The target was a helix-turn-helix family protein from Gammaproteobacteria.

Target sequence: MTPLRSIRMRRKLSLAVVAEAAGTDAGNLSRIETGKQRTTPQLAESLSAYFGNEISELQILYPERFSEKNDSKNSLNEKA

Starting nanobody (VHH), numbered sequentially along the chain: QVQLQESGGGLVQAGGSLRLSCAASGYISDDAVYGWYRQAPGKEREFVAAIRGEDDIIYADSVKGRFTISRDNAKNTVYLQMNSLKPEDTAVYYCAAIEPEDWNIEYWGQGTQVTVSS

This is the structural model for those sequences.
């Protein structure tokens, strides 16, 4: 889950509400927050500002999934 | 732990060029995202350019064609080549970096002043 999608869902905001506030549409925002489409610097600034800069423009421009290392996934806990 | 330090700012005449550097101390991965931002007096900080890896580059519309961002991973350094400078480019320029795997931590430099005289 990208940082943008995480903050939107944590704040219980719909795609439509955030998209309207940032000057885009819900379909475009959905593609951006799922990493299917690159956003523009202008839209990244609007989105970051909407969230009070709690999420940086760089996180929006270069979306990244959460690190697999933070999940309890590695079966081999042998790395002492 | 990671510290960013900008250098290369100064006073230049309109139409001139400057090259800013952002050196990272400590470990930062080759896949980190670096960004350049600027803030003029009385204005909000604005995005200038960003780079991930060596070739995934984004520019603000206001600097496209005039500024070039580049990265030297061997030196842990990101550059901003600024050509055709205008008085409107006058600002403190900040470098920022974020690790893809630890994106809750964003590193910032202290800034370097760029002044473009008309």
């Amino acid at each position: 889950m990208t940082p943008l999608r995480s903050i939107r869902m944590r704040r219980k905001l719909s795609l439509a509400v955030v998209a309207e506030a940032a000057g885009t549409d819900a379909g475009n925002l959905s593609r951006i927050e799922t990493g299917k489409q690159r956003t523009t610097p202008q839209l990244a600034e609007s989105l970051s500002a909407y969230f009070g800069n709690e999420i940086s423009e760089l996180q929006i421009l270069y979306p990244e999934r959460f690190s697999e290392k933070n999940d309890s996934k590695n079966s081999l806990n042998e790395k002492a | 732990q990671v510290q960013l330090q900008e250098s290369g700012g100064g006073l230049v005449q309109a139409g001139g060029s400057l090259r800013l550097s952002c050196a990272a101390s400590g470990y930062i991965s080759d896949d980190a995202v670096y960004g350049w931002y600027r803030q003029a007096p009385g204005k909000e900080r604005e995005f200038v350019a960003a780079i991930r890896g060596e070739d995934d580059i984004i520019y603000a519309d206001s600097v496209k064609g005039r500024f070039t961002i580049s990265r030297d991973n061997a030196k842990n350094t990101v550059y901003l080549q600024m050509n055709s400078l205008k008085p409107e480019d006058t600002a403190v320029y900040y470098c920022a970096a974020i690790e893809p795997e630890d994106w809750n931590i964003e590193y910032w430099g202290q800034g370097t002043q760029v002044t473009v005289s008309s």

All structures and effects on binding described here were computed predictions, not measurements.

In the first step, P100R/E101L was computed to be neutral for binding relative to the starting design, which remained the parent. In the binder's CDR3, P100 had only grazed target R65, and the arginine likewise only grazed target E64. Position 101 made no stable contact as either glutamate or leucine. Binder W103 lost its packing against target F66 at no evident cost.

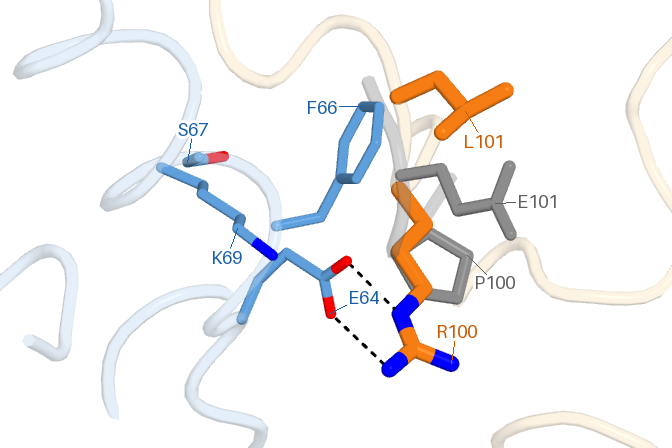
P100R/E101L with target E64, F66, S67 and K69, showing old side chains in gray, new ones in orange and target residues in blue. Throughout, dashed lines are the polar contacts of just the one model drawn; the discussion ignores those that don't recur across predictions.

When R52V/E106R was assessed, the binder was predicted to underperform the parent. R52, in CDR2, had packed against target Y62 and formed a salt bridge with target E64, while E106, in CDR3, had hydrogen-bonded to target S56. Valine cannot form that salt bridge, and arginine reverses the charge at 106. Either could have mattered, but the variant could not be placed reliably on the target.

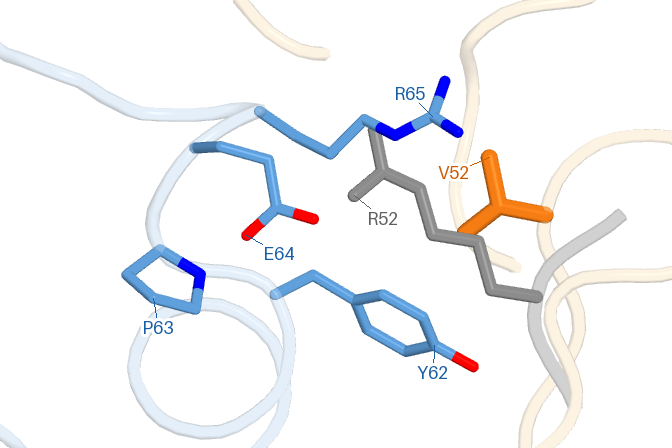
R52V with target Y62, P63, E64 and R65.

D56W/W103R was predicted to make the nanobody a much looser binder than the parent. D56, in CDR2, had formed a salt bridge with target R38 and met target Y62 through packing and a backbone hydrogen bond. W103, in CDR3, had lain against target P3 and F66, with a backbone hydrogen bond to Q59. No dependable complex emerged, plausibly because a charge pair and a broad aromatic surface were removed together.

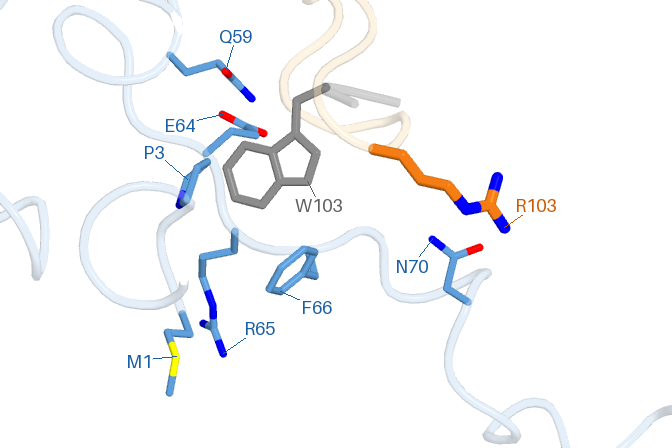
W103R laid onto the parent's pose, with target residues including P3, Q59, R65 and F66.

Computed against the parent, A50F was strongly negative for binding. This CDR2 alanine had packed against target Y62 and made a backbone hydrogen bond with it, whereas the variant had no well-defined binding mode. A backbone bond requires the chains to approach closely, so a phenyl ring probably could not fit where a methyl group had.

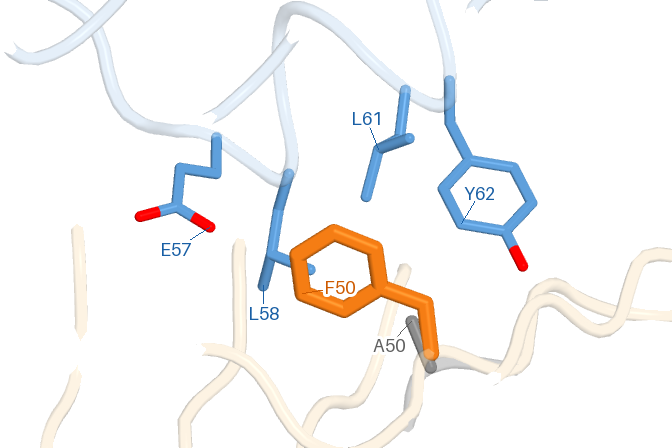
A50F laid onto the parent's pose, with target E57, L58, L61 and Y62.

With I58Y, the binder was predicted to outperform the parent, and the replacement was carried forward. The CDR2 isoleucine had packed against target R38, P41, L61 and Y62. Tyrosine retained the packing with P41, L61 and Y62 and hydrogen-bonded to R38, while framework F47 gained contact with target E57. A ring tipped with a hydroxyl appeared well suited to this largely nonpolar patch with a charged edge.

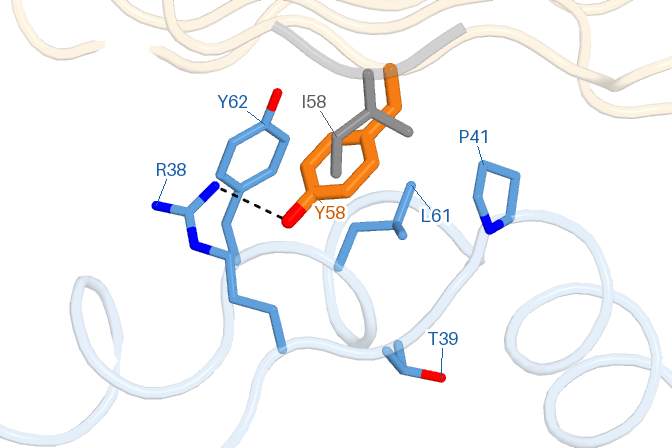
I58Y with target R38, T39, P41, L61 and Y62.

Y34M/E99L gave a tighter predicted binder, which became the new parent. Y34, in CDR1, had only brushed target L58, and the methionine had no persistent contact; neither did CDR3 position 99, before or after. The gains lay elsewhere: binder Y37 hydrogen-bonded to target S56, and binder F47 and E106 packed against target L58. The effect may have been indirect, and it could not be assigned to either replacement alone.

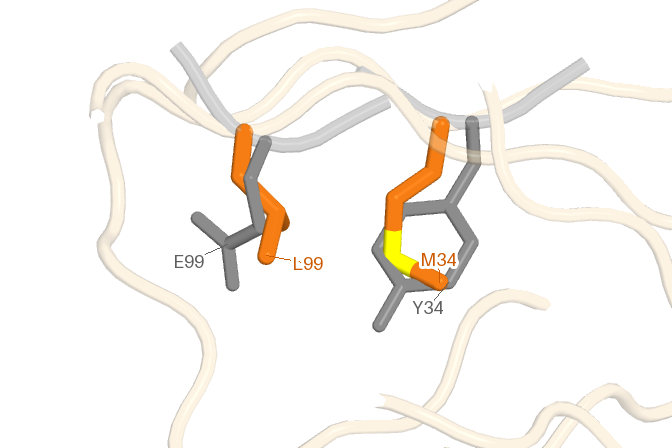
Y34M/E99L, with no target residue close enough to be drawn.

The computed effect of I105T/E106V on binding was positive, and both CDR3 replacements were retained. Position 105 remained in marginal contact with target Q59. E106 had hydrogen-bonded to target S56 and packed against L58, whereas valine rested against Q59. In the framework, Y37 switched its hydrogen bond from target S56 to E57, and R45 lost its packing with target N53 and its salt bridge with E57. A compact nonpolar residue may suit position 106, although it was not tested alone.

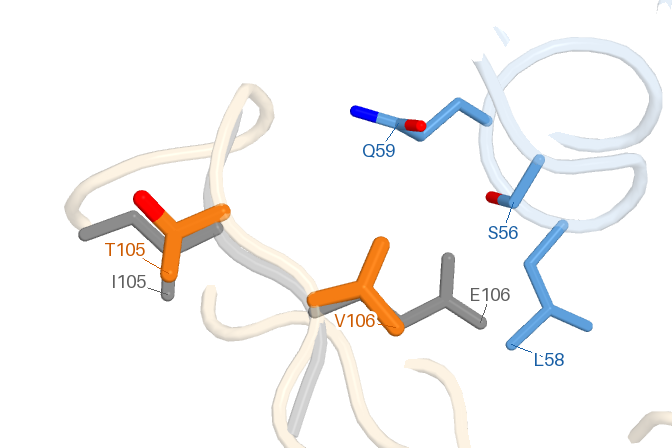
I105T/E106V with target S56, L58 and Q59.

On assessment of V33T/R52K, the binder was predicted to fall far short of the parent. V33, in CDR1, had packed against target L58 and Y62. Binder R52 also lay against Y62 and, in this parent, near the like-charged target R38 and R65. The variant found no reliable pose. Although both replacements were conservative, threonine would bring a hydroxyl into a nonpolar contact, and lysine would keep the charge without the flat guanidinium group that packs well against aromatic rings.

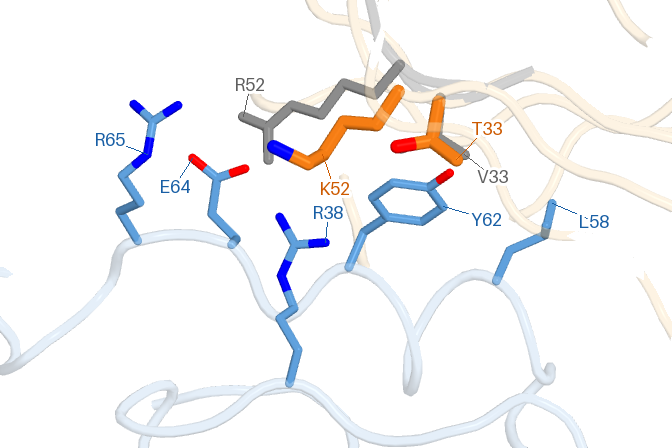
V33T/R52K laid onto the parent's pose, with target R38, L58, Y62, E64 and R65.

R52K/I98Y was modelled as a far looser binder than the parent. It altered both the CDR2 arginine beside target Y62 and the CDR3 isoleucine that had packed against target L58 and Q59, and the resulting complex was too uncertain to interpret. The recurrence of lysine cast suspicion on the loss of arginine, but did not isolate it, since tyrosine might also have been too bulky at 98.

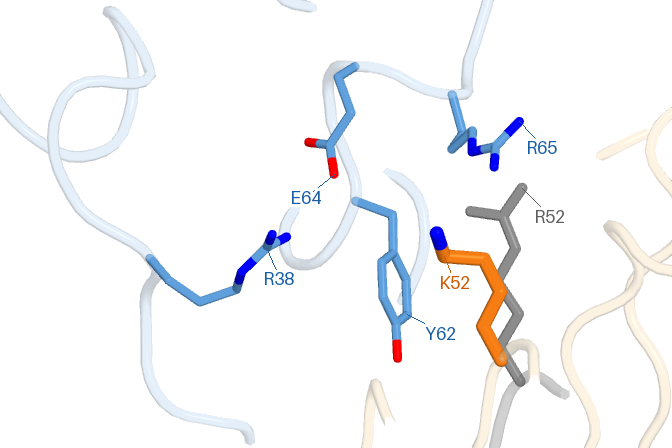
R52K with target R38, Y62, E64 and R65.

Relative to the parent, M34F/Y58H was computed to be negative for binding. CDR1 position 34 still had no lasting target contact. Histidine at CDR2 position 58 preserved the hydrogen bond to target R38 and the packing with P41, L61 and Y62, while binder N104 lost a backbone hydrogen bond to target Q59. The smaller, more polar ring may have packed less well, but contacts at the replaced positions did not explain the decline.

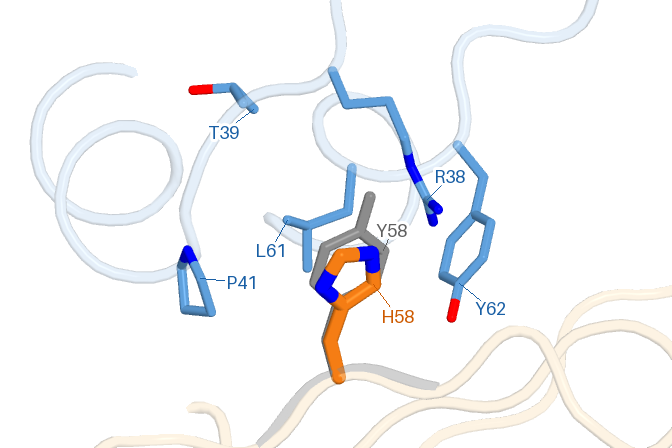
Y58H with target R38, T39, P41, L61 and Y62.

The binder carrying V33F/I51T was predicted to underperform the parent by a wide margin. V33, in CDR1, had sat against target L58 and Y62, whereas I51, in CDR2, had scarcely reached Y62. No trustworthy placement was obtained. Crowding by phenylalanine was one plausible cause, though a polar residue at 51 could also have disturbed the neighbouring binder residues A50 and R52.

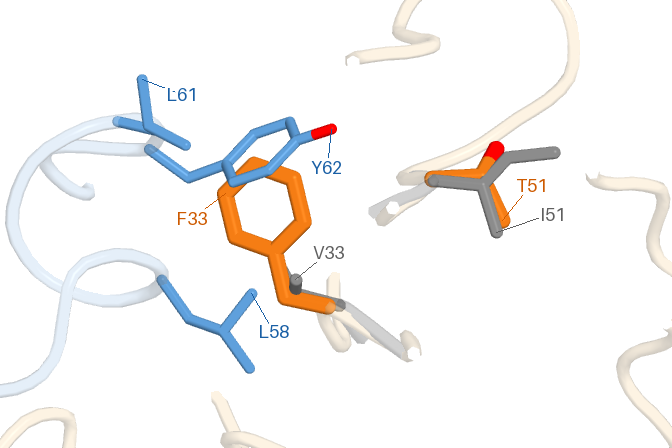
V33F/I51T laid onto the parent's pose, with target L58, L61 and Y62.

A50Y was expected to loosen binding greatly. The close packing and backbone hydrogen bond between this CDR2 position and target Y62 gave way to an ill-defined complex. Tyrosine thus behaved as phenylalanine had, and these isolated replacements together suggested that the site had no room for an aromatic ring, with or without a hydroxyl.

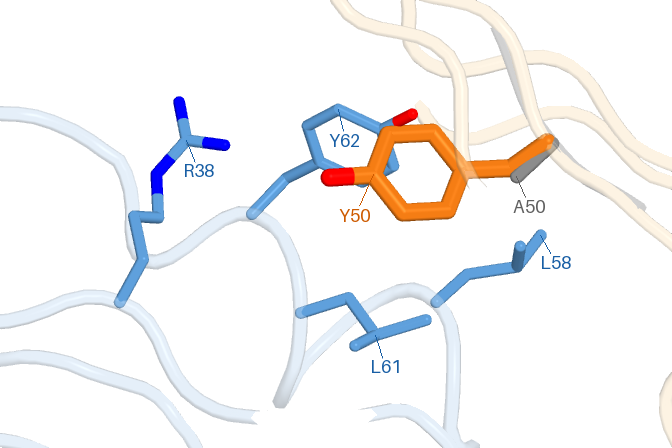
A50Y laid onto the parent's pose, with target R38, L58, L61 and Y62.

Computation showed D56Y/V106R to be strongly negative for binding. In CDR2, tyrosine removed the carboxylate that had paired with target R38 and added bulk beside target Y62. In CDR3, a long, charged side chain replaced the valine against target Q59. The variant could not be positioned with confidence. Its behaviour echoed the earlier variants bearing an aromatic residue at 56 or arginine at 106, although neither change had been isolated.

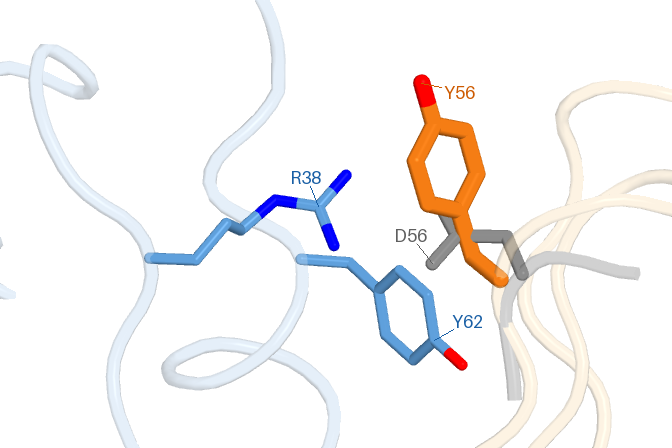
D56Y laid onto the parent's pose, with target R38 and Y62.

When Y59W/I98L was assessed, the binder was predicted to outperform the parent and took its place. CDR2 position 59 still only skimmed target P41, and leucine at CDR3 position 98 packed against target L58 and Q59 as isoleucine had. Elsewhere, binder D31 gained packing with target F66 and a hydrogen bond to the backbone of S67, and binder R52 bonded to the backbone of target E64. The pair may have subtly reseated the binder's loops.

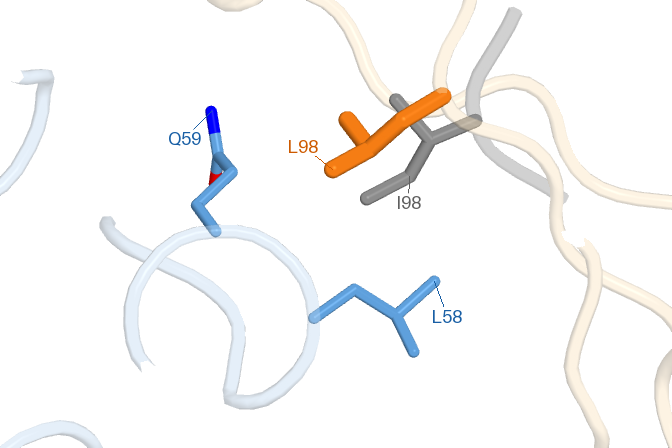
I98L with target L58 and Q59.

E54D/V106T made the nanobody a much looser predicted binder. CDR2 position 54 held no stable contact in either form. At CDR3 position 106, valine's packing against target Q59 was exchanged for packing and a hydrogen bond with target S56. Binder Y58 gained packing with target R38, but binder D31 lost its recently acquired contacts, and framework E44 lost a hydrogen bond to target N53. As with glutamate, a polar residue at 106 engaged S56 in a less favoured design, although a contribution from E54D could not be excluded.

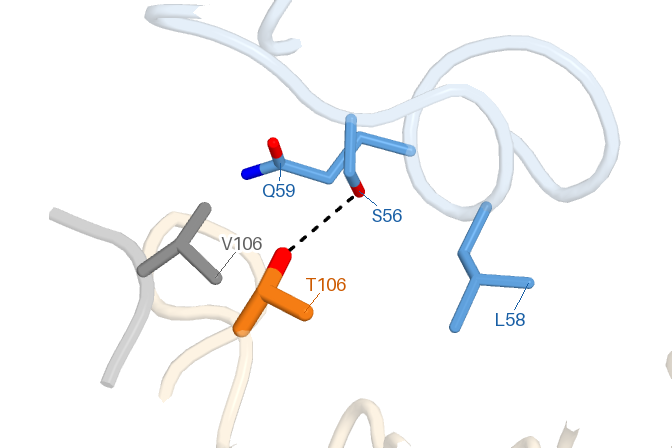
V106T with target S56, L58 and Q59.

Computed against the parent, I57M/W103A was markedly negative for binding. CDR2 position 57 remained at the fringe of target Y62. In this parent, W103 of CDR3 packed against target P3, Y62, E64 and R65 and hydrogen-bonded to the backbone of Y62. Alanine kept only the P3 contact and a backbone hydrogen bond to target Q59, though it and binder P100 now reached target F66. Binder D31 lost contacts with target F66 and S67, and binder R52 with S67. Removal of the indole, both a broad surface and a hydrogen-bond donor, was the likelier cause, but was not tested separately.

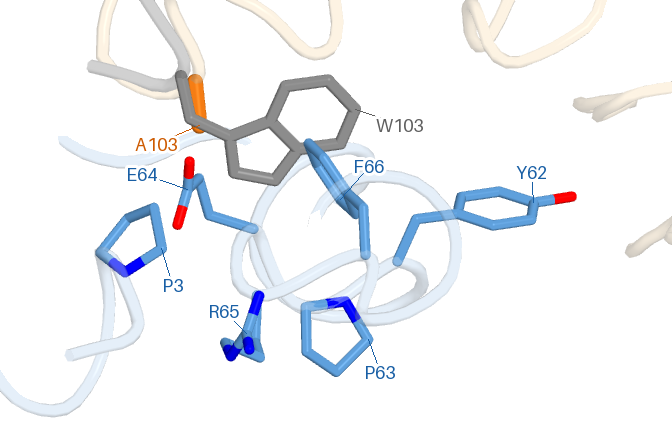
W103A with target P3, Y62, P63, E64, R65 and F66.

With P100E, the binder was predicted to underperform the parent. The CDR3 proline had by then acquired a backbone hydrogen bond to target R65. Glutamate made no sustained contact, despite its complementary charge, and binder D31 lost its bond to the backbone of target S67. Proline may have held the loop in a useful shape; the earlier neutral variant containing P100R came from a parent in which this position was hardly engaged.

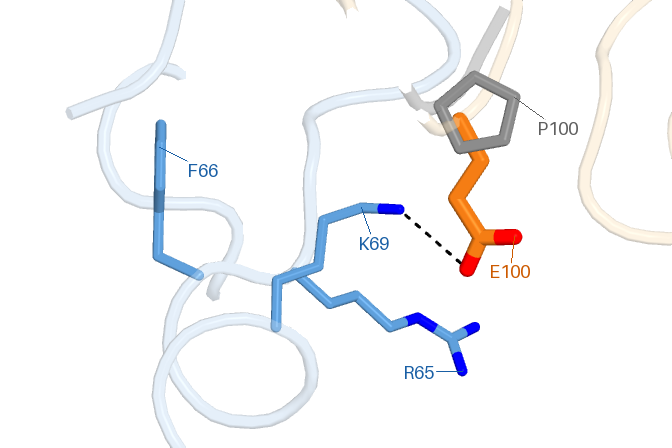
P100E with target R65, F66 and K69.

The best design overall carried Y34M/I58Y/Y59W/I98L/E99L/I105T/E106V. It had a confidently modelled interface and was predicted to bind far better than the starting nanobody.

Final sequence: QVQLQESGGGLVQAGGSLRLSCAASGYISDDAVMGWYRQAPGKEREFVAAIRGEDDIYWADSVKGRFTISRDNAKNTVYLQMNSLKPEDTAVYYCAALLPEDWNTVYWGQGTQVTVSS

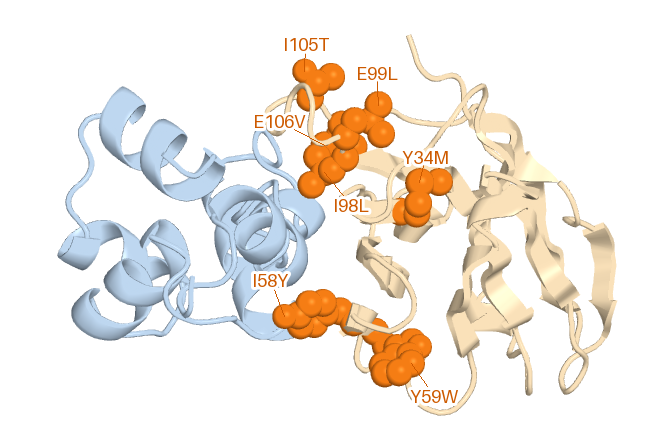
The whole final complex, with the target in pale blue, the binder in pale orange and side chains that differ from the start as orange spheres.

Taken together, the predictions favoured a binder that enclosed target Y62 with a compact nonpolar residue at 33, a small one at 50, arginine at 52, aspartate at 56 and tyrosine at 58, the last two also engaging target R38. In CDR3, they favoured aliphatic side chains at 98 and 106 over the target's L58–Q59 patch, proline at 100 beside target R65, and tryptophan at 103 spanning target P3, Y62, E64 and R65. Framework Y37 and F47 covered target E57 and L58, while binder D31, E44 and D61 added hydrogen bonds to target S67, N53 and Q42 respectively, although none of these binder positions was varied.

The predictions argued most directly against aromatic residues at binder position 50 and glutamate at 100. Less certainly, because the replacements were paired, they disfavoured giving up binder V33, R52, D56 or W103, and placing histidine at 58, tyrosine at 98 or a polar or charged residue at 106. They favoured preserving the close fit around target Y62, where even variants with conservative replacements could fare poorly, while refining the packing around it.